# Mutational analysis of a minibinder against a glutaredoxin domain-containing protein

The target is a glutaredoxin domain-containing protein from Bacteria candidate phyla.

Target sequence: MSKITIYSTATCGYCKMLKSYLQSKDIDYDEKHADQDQKLAEELYEKSGQLGVPFTIIEKEDGTVEKVLGFDRNKINSVLGIA

Starting binder sequence: SSKYAKKILEILKRVKEKNPNYDFDEEKIKEFLEKNDLDRFYEKFFEVAEKLSEEDREFLGKALLVLILLMIKGKISKEEAVKNLDEFGEFQSQ

Computed backbone of the complex, before any changes:
């Protein structure tokens, strides 16, 4: 089962849309609230090279790691195998 | 040491005051801002702030702090910091 982590902020509109989309597909995820913790904002930069949200890390069971910047539905679908 | 450097420091102080998990050494930041020509960075910050919603400006202030700390640590150049602000503004304003 893939592990999904979303870097987000409370007021980010695209973050809300991404979460709503994944919830509509019954897909679980963890959130890292970059607006609430400087360490998480720094981690966001270290892993993505930028500070915009949402930023999604998908860790597949085979050890493959995919990174998705923004609410990129096509990329999310492709990585997660959603038709 | 520009007039904008003082405004930037005041913004960062407010971020620290309102956010217990955001912190910095005020004197270290002040010294860095005074000793470096960051006019392009300041100009980009205010350009981006003007384009963003009030909610996105809140996180922009936090991003400002993180970028300054990364420059102090030598992990990014001021040119990279300007690029990051520009990309943040474009990304968050869509």
């Amino acid at each position: 089962m893939s592990k999904i982590t979303i870097y987000s902020t409370a007021t980010c509109g695209y973050c809300k849309m991404l979460k709503s989309y994944l919830q509509s597909k019954d897909i679980d995820y963890d959130e890292k609230h970059a607006d609430q913790d400087q360490k998480l904002a720094e981690e966001l930069y270290e892993k993505s090279g930028q500070l915009g949200v949402p930023f999604t890390i998908i860790e597949k069971e085979d050890g493959t790691v995919e990174k998705v910047l923004g609410f990129d539905r096509n990329k999310i679908n492709s990585v997660l195998g959603i038709a | 040491s520009s007039k904008y450097a003082k405004k930037i420091l005041e913004i960062l102080k407010r971020v620290k005051e309102k956010n217990p998990n955001y912190d910095f050494d005020e004197e270290k930041i002040k010294e860095f801002l005074e000793k470096n020509d960051l006019d392009r960075f300041y100009e980009k910050f205010f350009e981006v702030a003007e384009k963003l919603s009030e909610e996105d400006r809140e996180f922009l202030g936090k991003a400002l702090l993180v970028l300054i700390l990364l420059m102090i640590k030598g992990k990014i150049s001021k040119e990279e910091a300007v690029k990051n602000l520009d990309e943040f503004g474009e990304f968050q304003s869509q």

All structures and outcomes below are computational predictions, and none comes from an assay.

## 1. N21→T + Y22→S + F91→M

Binder N21 and Y22 lie along target A34–Q38, while binder F91 covers target G52, V53, L69 and G70. The variant is predicted to bind less avidly than the starting design, which remains the current lead. T21 and S22 lose their predecessors' hydrogen bonds, and M91 misses G70, so both patches probably suffer.

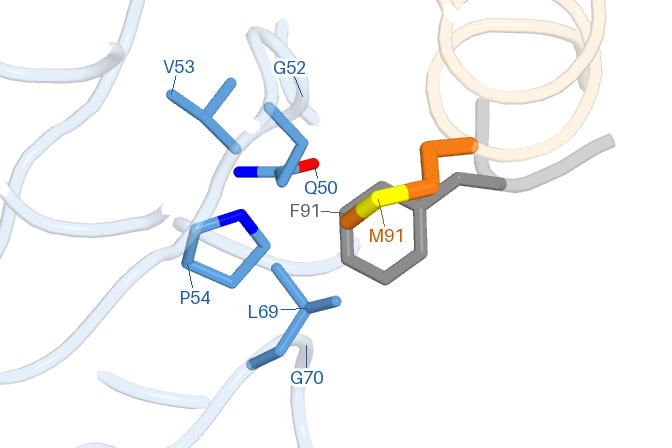
F91→M, with the old side chain gray, the new one orange and target residues, including G52, V53, L69 and G70, blue. Dashes in these pictures mark polar contacts in a single prediction; the description keeps to bonds found in a majority of the models.

## 2. L65→F + I76→F + Q94→E

Binder L65 grazes target Q38, I76 rests on target Y45, and the Q94 backbone hydrogen-bonds to target Y14. After these mutations, the binder is expected to hold on far more loosely than the current lead. No reliable binding geometry emerges, so contacts cannot identify the cause.

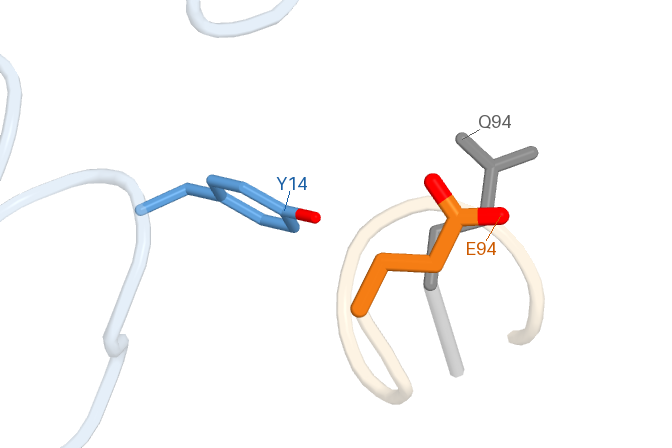
Q94→E beside target Y14.

## 3. L67→Q + F91→A

Binder L67 touches target L51, next to the patch under binder F91. Versus the current lead, the variant is predicted to be much the weaker binder. Its placement is uncertain, but removing two hydrophobic side chains plausibly leaves too little nonpolar surface to bury.

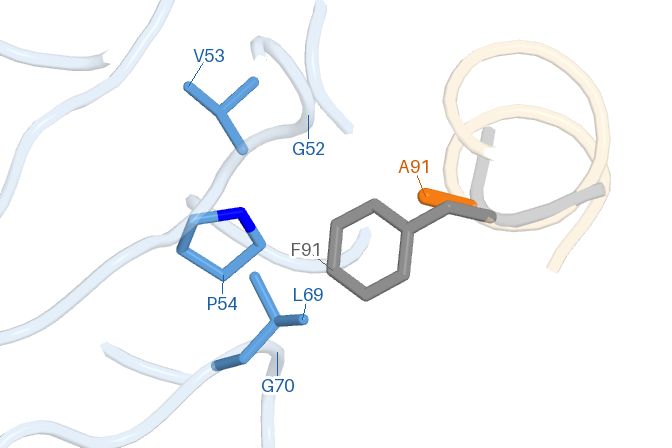
F91→A, superimposed on the current lead's pose, with target G52, V53, L69 and G70.

## 4. Y22→F + D23→Y + L65→V

Binder Y22 hydrogen-bonds to the target A34 backbone. Target Q38 bonds to the binder's D23 backbone and brushes its L65. The computed verdict is roughly neutral for binding, and the current lead stays. F22 loses the A34 bond but lines target D35–Q38, while Y23 keeps the backbone bond and adds packing against Q38. Gains and losses may cancel.

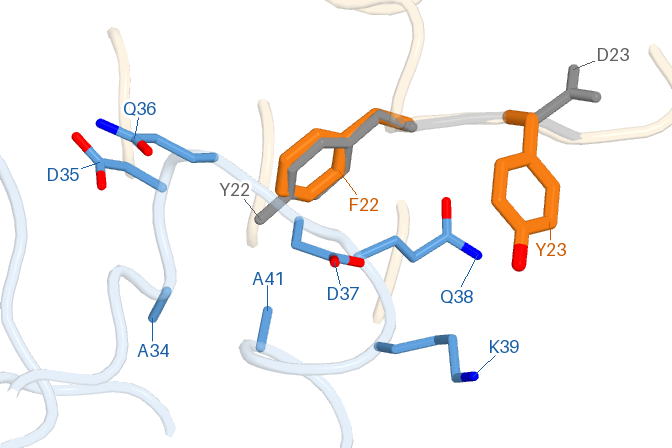
Y22→F + D23→Y along target A34–K39.

## 5. D23→S + F59→I + F91→L

Binder F59 sits against target T9, A34 and D35; D23 bonds to target Q38, and F91 covers the patch around target G52. The variant is expected to bind far less avidly than the current lead. S23 keeps its bond, but I59 loses A34, L91 loses target V53 and G70, and binder Q92 releases the V53 backbone. Branched side chains may not replace the rings' broad faces.

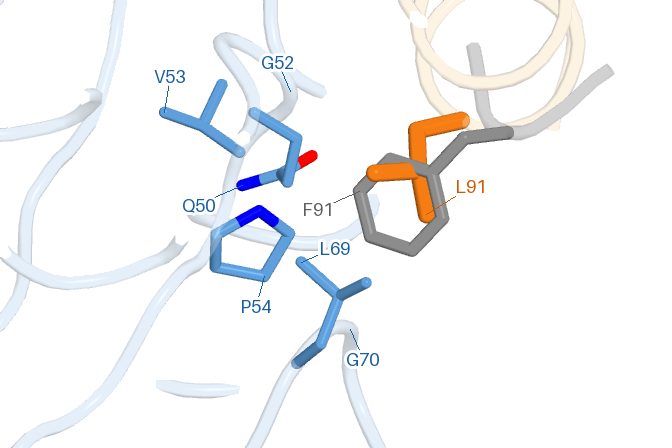
F91→L near target G52, V53, L69 and G70.

## 6. D23→S + F59→R + I76→R

Binder D23 bonds to target Q38, while F59 and I76 provide packing at target A34 and Y45, respectively. The modelled hold becomes far looser than the current lead's. The complex cannot be placed with confidence, though charges at two packing positions could be costly to desolvate.

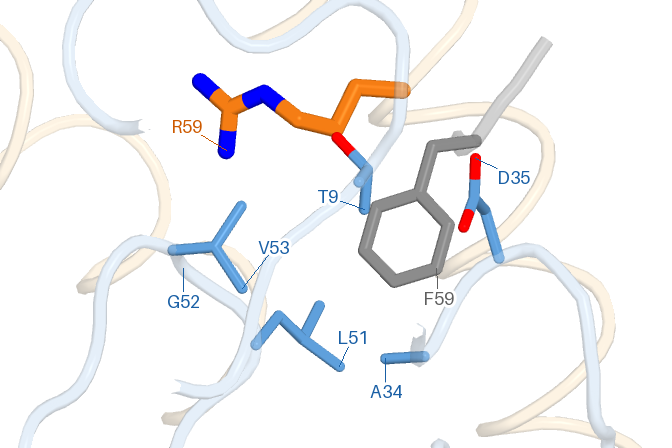
F59→R with target T9, A34, D35 and L51.

## 7. E55→I + L69→F

Binder E55 meets target T11 through packing and a backbone hydrogen bond, and binder L69 skims target Q38 and E42. Against the current lead, this is predicted to be the weaker binder. I55 keeps the packing without the bond, and F69 settles against Q38. These small shifts do not clearly explain the decline.

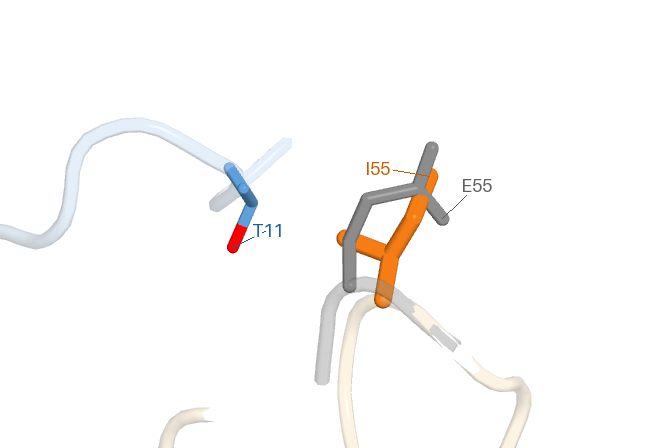
E55→I beside target T11.

## 8. D23→T + K62→H + F91→E

Binder D23 and K62 hydrogen-bond to target Q38 and D35, respectively, and F91 spans the patch around target V53. The mutations are computed to be strongly destabilizing for binding. T23 and H62 preserve their bonds, but E91 hardly reaches the target and binder N21 loses its Q38 bond. A carboxylate probably suits this largely nonpolar patch poorly.

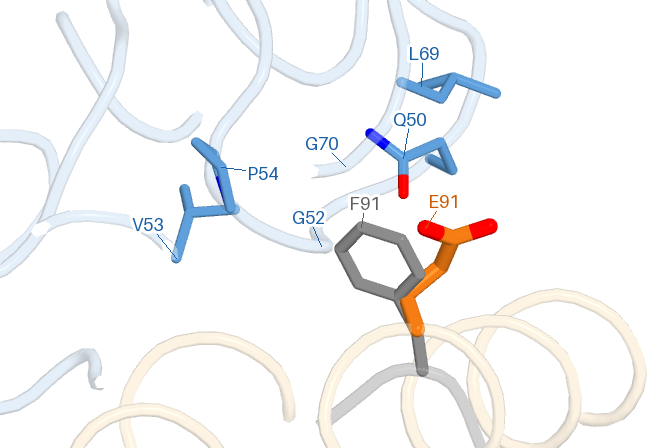
F91→E near target Q50, G52, V53, L69 and G70.

## 9. Y22→F + A63→V

Binder Y22 lies on the target A34–Q38 loop, and A63, in binder helix 4, touches target L51. The variant is predicted to bind more avidly than the current lead and replaces it. F22 lines D35–Q38, V63 keeps the L51 contact, and binder K73 gains a salt bridge to target E42. Valine may fill the space beside L51 better, although neither mutation is tested alone.

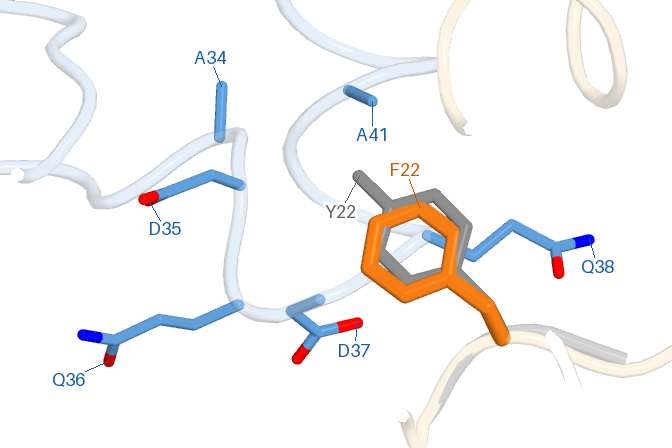
Y22→F along target A34–Q38.

## 10. F22→H + L69→I + F88→L

Binder F22 lines target D35–Q38, binder L69 skims target Q38 and E42, and F88 presses on target L51 and G52. After these mutations, the expected grip is far looser than the current lead's. H22 bonds to the Q38 backbone but covers less of the loop, L88 makes only glancing contact, and binder N21 and Q92 lose hydrogen bonds. Reduced ring packing is a plausible cause.

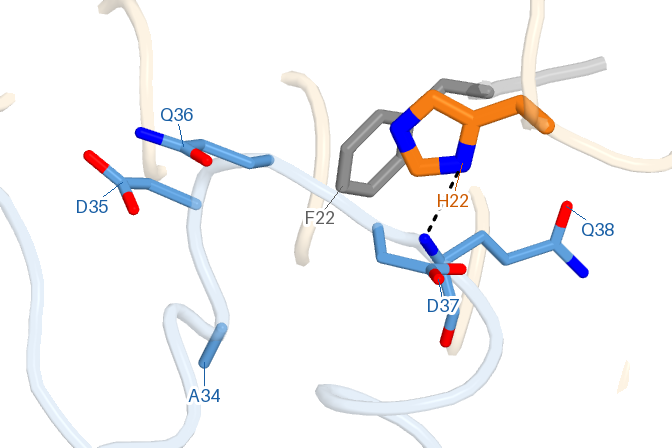
F22→H along target A34–Q38.

## 11. E55→K + L70→I + F88→T

Binder E55 touches target T11, L70 meets target Y45, and F88 covers target L51 and G52. Versus the current lead, the variant is modelled as much the weaker binder. K55 and I70 keep their partners, whereas T88 scarcely reaches its own and binder Q92 loses its bond to target V53. Position 88 again appears to need bulk.

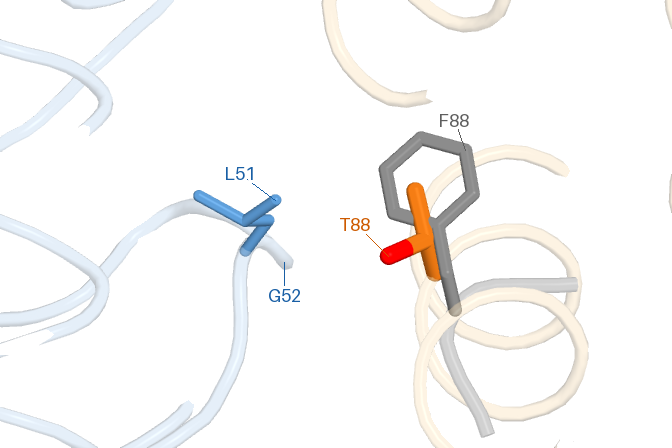
F88→T beside target L51 and G52.

## 12. V66→M + L67→M + K75→M

Binder V66 and L67 both contact target L51, while K75 grazes target E46. The predicted verdict is strongly destabilizing for binding. M75 has no stable partner, yet M66 adds target Q38, A41 and E42, and M67 adds target Y45. The contacts do not explain the loss, and wider contact evidently need not mean a better fit.

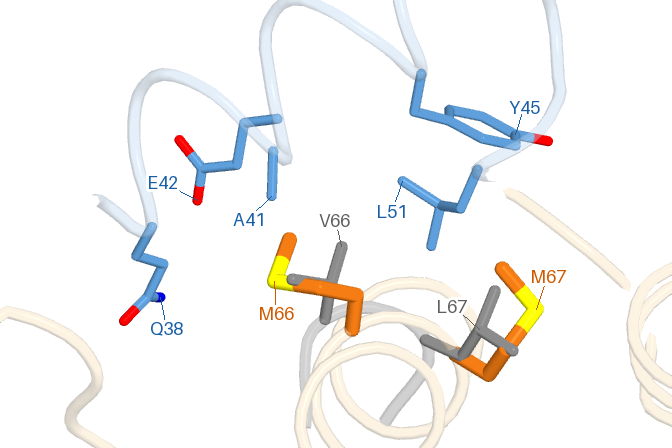
V66→M + L67→M with target Q38, A41, E42, Y45 and L51.

## 13. F59→R + F91→S + Q92→N

Binder F59 rests on target T9, A34 and D35, while F91 contacts target V53 and Q92 bonds to its backbone. The variant is predicted to bind far less avidly than the current lead. R59 only brushes T9, S91 and N92 make no lasting contact, and binder F88 also disengages. Helix 5, which carries positions 88, 91 and 92, seems to lose its footing.

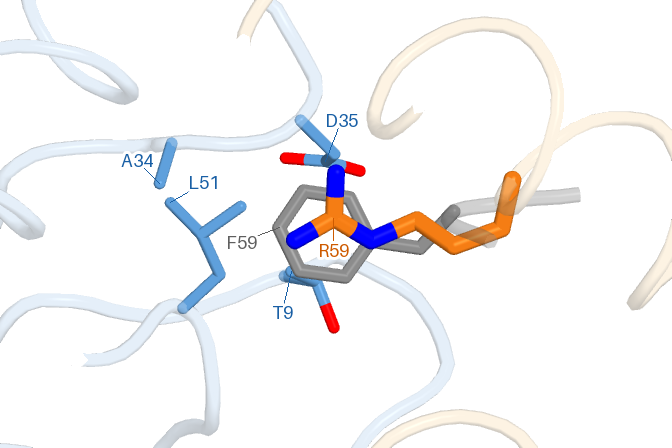
F59→R near target T9, A34, D35 and L51.

## 14. V63→F + I76→S

Binder V63 contacts target L51, and I76 contacts target Y45. With both mutated, the binder is expected to hold on far more loosely than the current lead. F63 still meets L51, but S76 nearly loses Y45. Crowding by the ring, lost packing on the tyrosine, or both could be responsible.

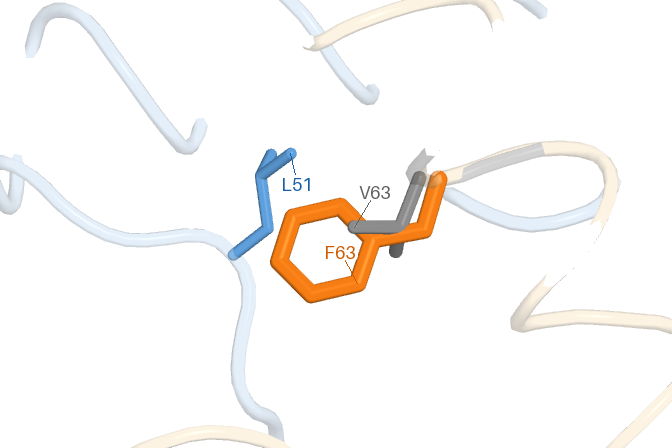
V63→F beside target L51.

## 15. F59→Y + K73→R + N84→T

Binder F59 sits on target T9, A34 and D35, K73 pairs with target E42, and N84 skims target Y45, G49 and Q50. The variant is predicted to be the stronger binder and becomes the current lead. Y59 retains the packing and adds a hydrogen bond to the target L51 backbone, presumably through its hydroxyl. R73 keeps the salt bridge and T84 settles against Y45. Together, these probably outweigh binder V66's lost contact with L51.

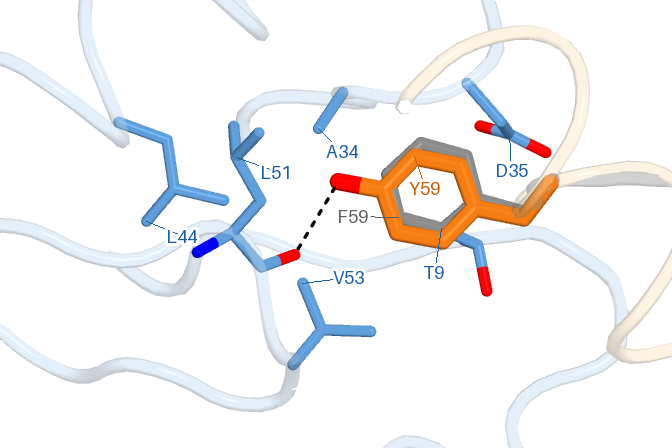
F59→Y with target T9, A34, D35 and L51.

## 16. E55→L + F88→L + F91→I

Binder E55 engages target T11, while F88 and F91 together cover target L51–V53, L69 and G70. Relative to the new lead, the change is computed to destabilize binding. L55 preserves the T11 contacts, but L88 retains only slight contact and I91 loses V53 and G70. Extra packing by binder T84 and Q94 apparently cannot compensate for the missing rings.

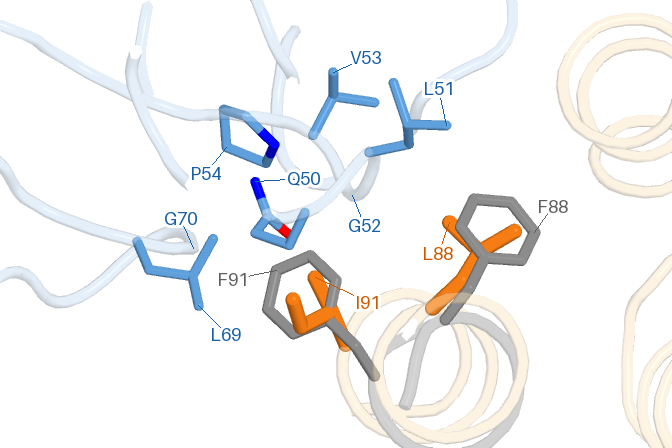
F88→L + F91→I near target L51, G52, V53, L69 and G70.

## 17. L67→M + F91→R + Q92→W

Binder L67 touches target L51, F91 covers the patch around target G52, and Q92 bonds to the target V53 backbone. The variant is expected to bind less avidly than the current lead. M67 keeps L51, R91 exchanges packing for a hydrogen bond to target Q50, and W92 leans on V53 without bonding. The original arrangement of nonpolar and polar groups seems the better match.

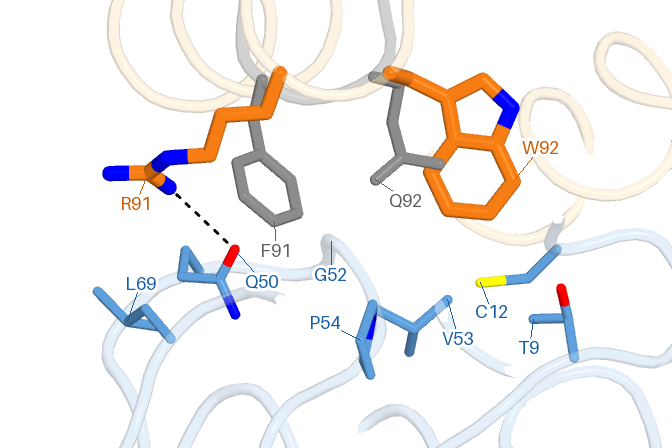
F91→R + Q92→W with target Q50, G52, V53 and L69.

## The final design and the target's preferences

The best design is variant 15, which carries Y22→F + F59→Y + A63→V + K73→R + N84→T. It is predicted to bind far better than the starting design, with a confidently modelled interface.

Final binder sequence: SSKYAKKILEILKRVKEKNPNFDFDEEKIKEFLEKNDLDRFYEKFFEVAEKLSEEDREYLGKVLLVLILLMIRGKISKEEAVKTLDEFGEFQSQ

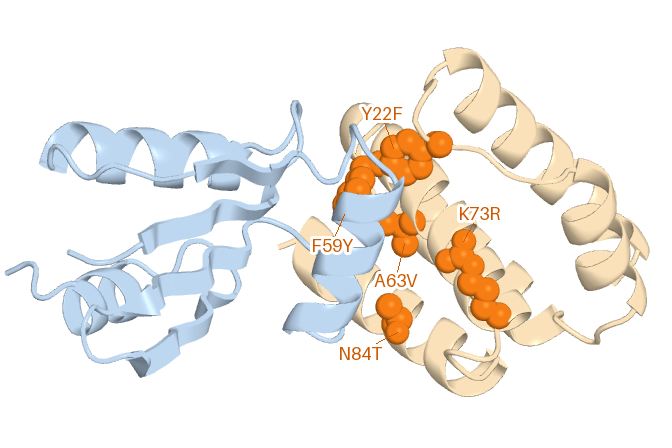
The final complex, with the target pale blue, the binder pale orange and side chains that differ from the start as orange spheres.

Because every variant combines mutations, preferences at single positions are inferences. The predictions favor aromatic rings at four binder positions: F22 along target D35–Q38, Y59 between target T9, A34, D35 and the L51 backbone, and F88 and F91 around target G52. Glycine lacks a side chain, which may let flat rings approach closely, and every variant replacing F88 or F91 fares worse.

They also favor moderately sized side chains nearby, with binder V63 and L67 against target L51, and binder L70, I76 and T84 against target Y45. Polar contacts complete the interface. Binder R73 supplies a positive charge for target E42, binder K62 and Q92 bond to the target backbone, and the binder backbone at N21, D23 and E55 engages target Q38 and T11.

The changes to avoid, on these predictions, are small, aliphatic or charged replacements for the rings and, more tentatively, polar residues at binder positions 67 and 76, phenylalanine at 63, and methionines at 66 and 67.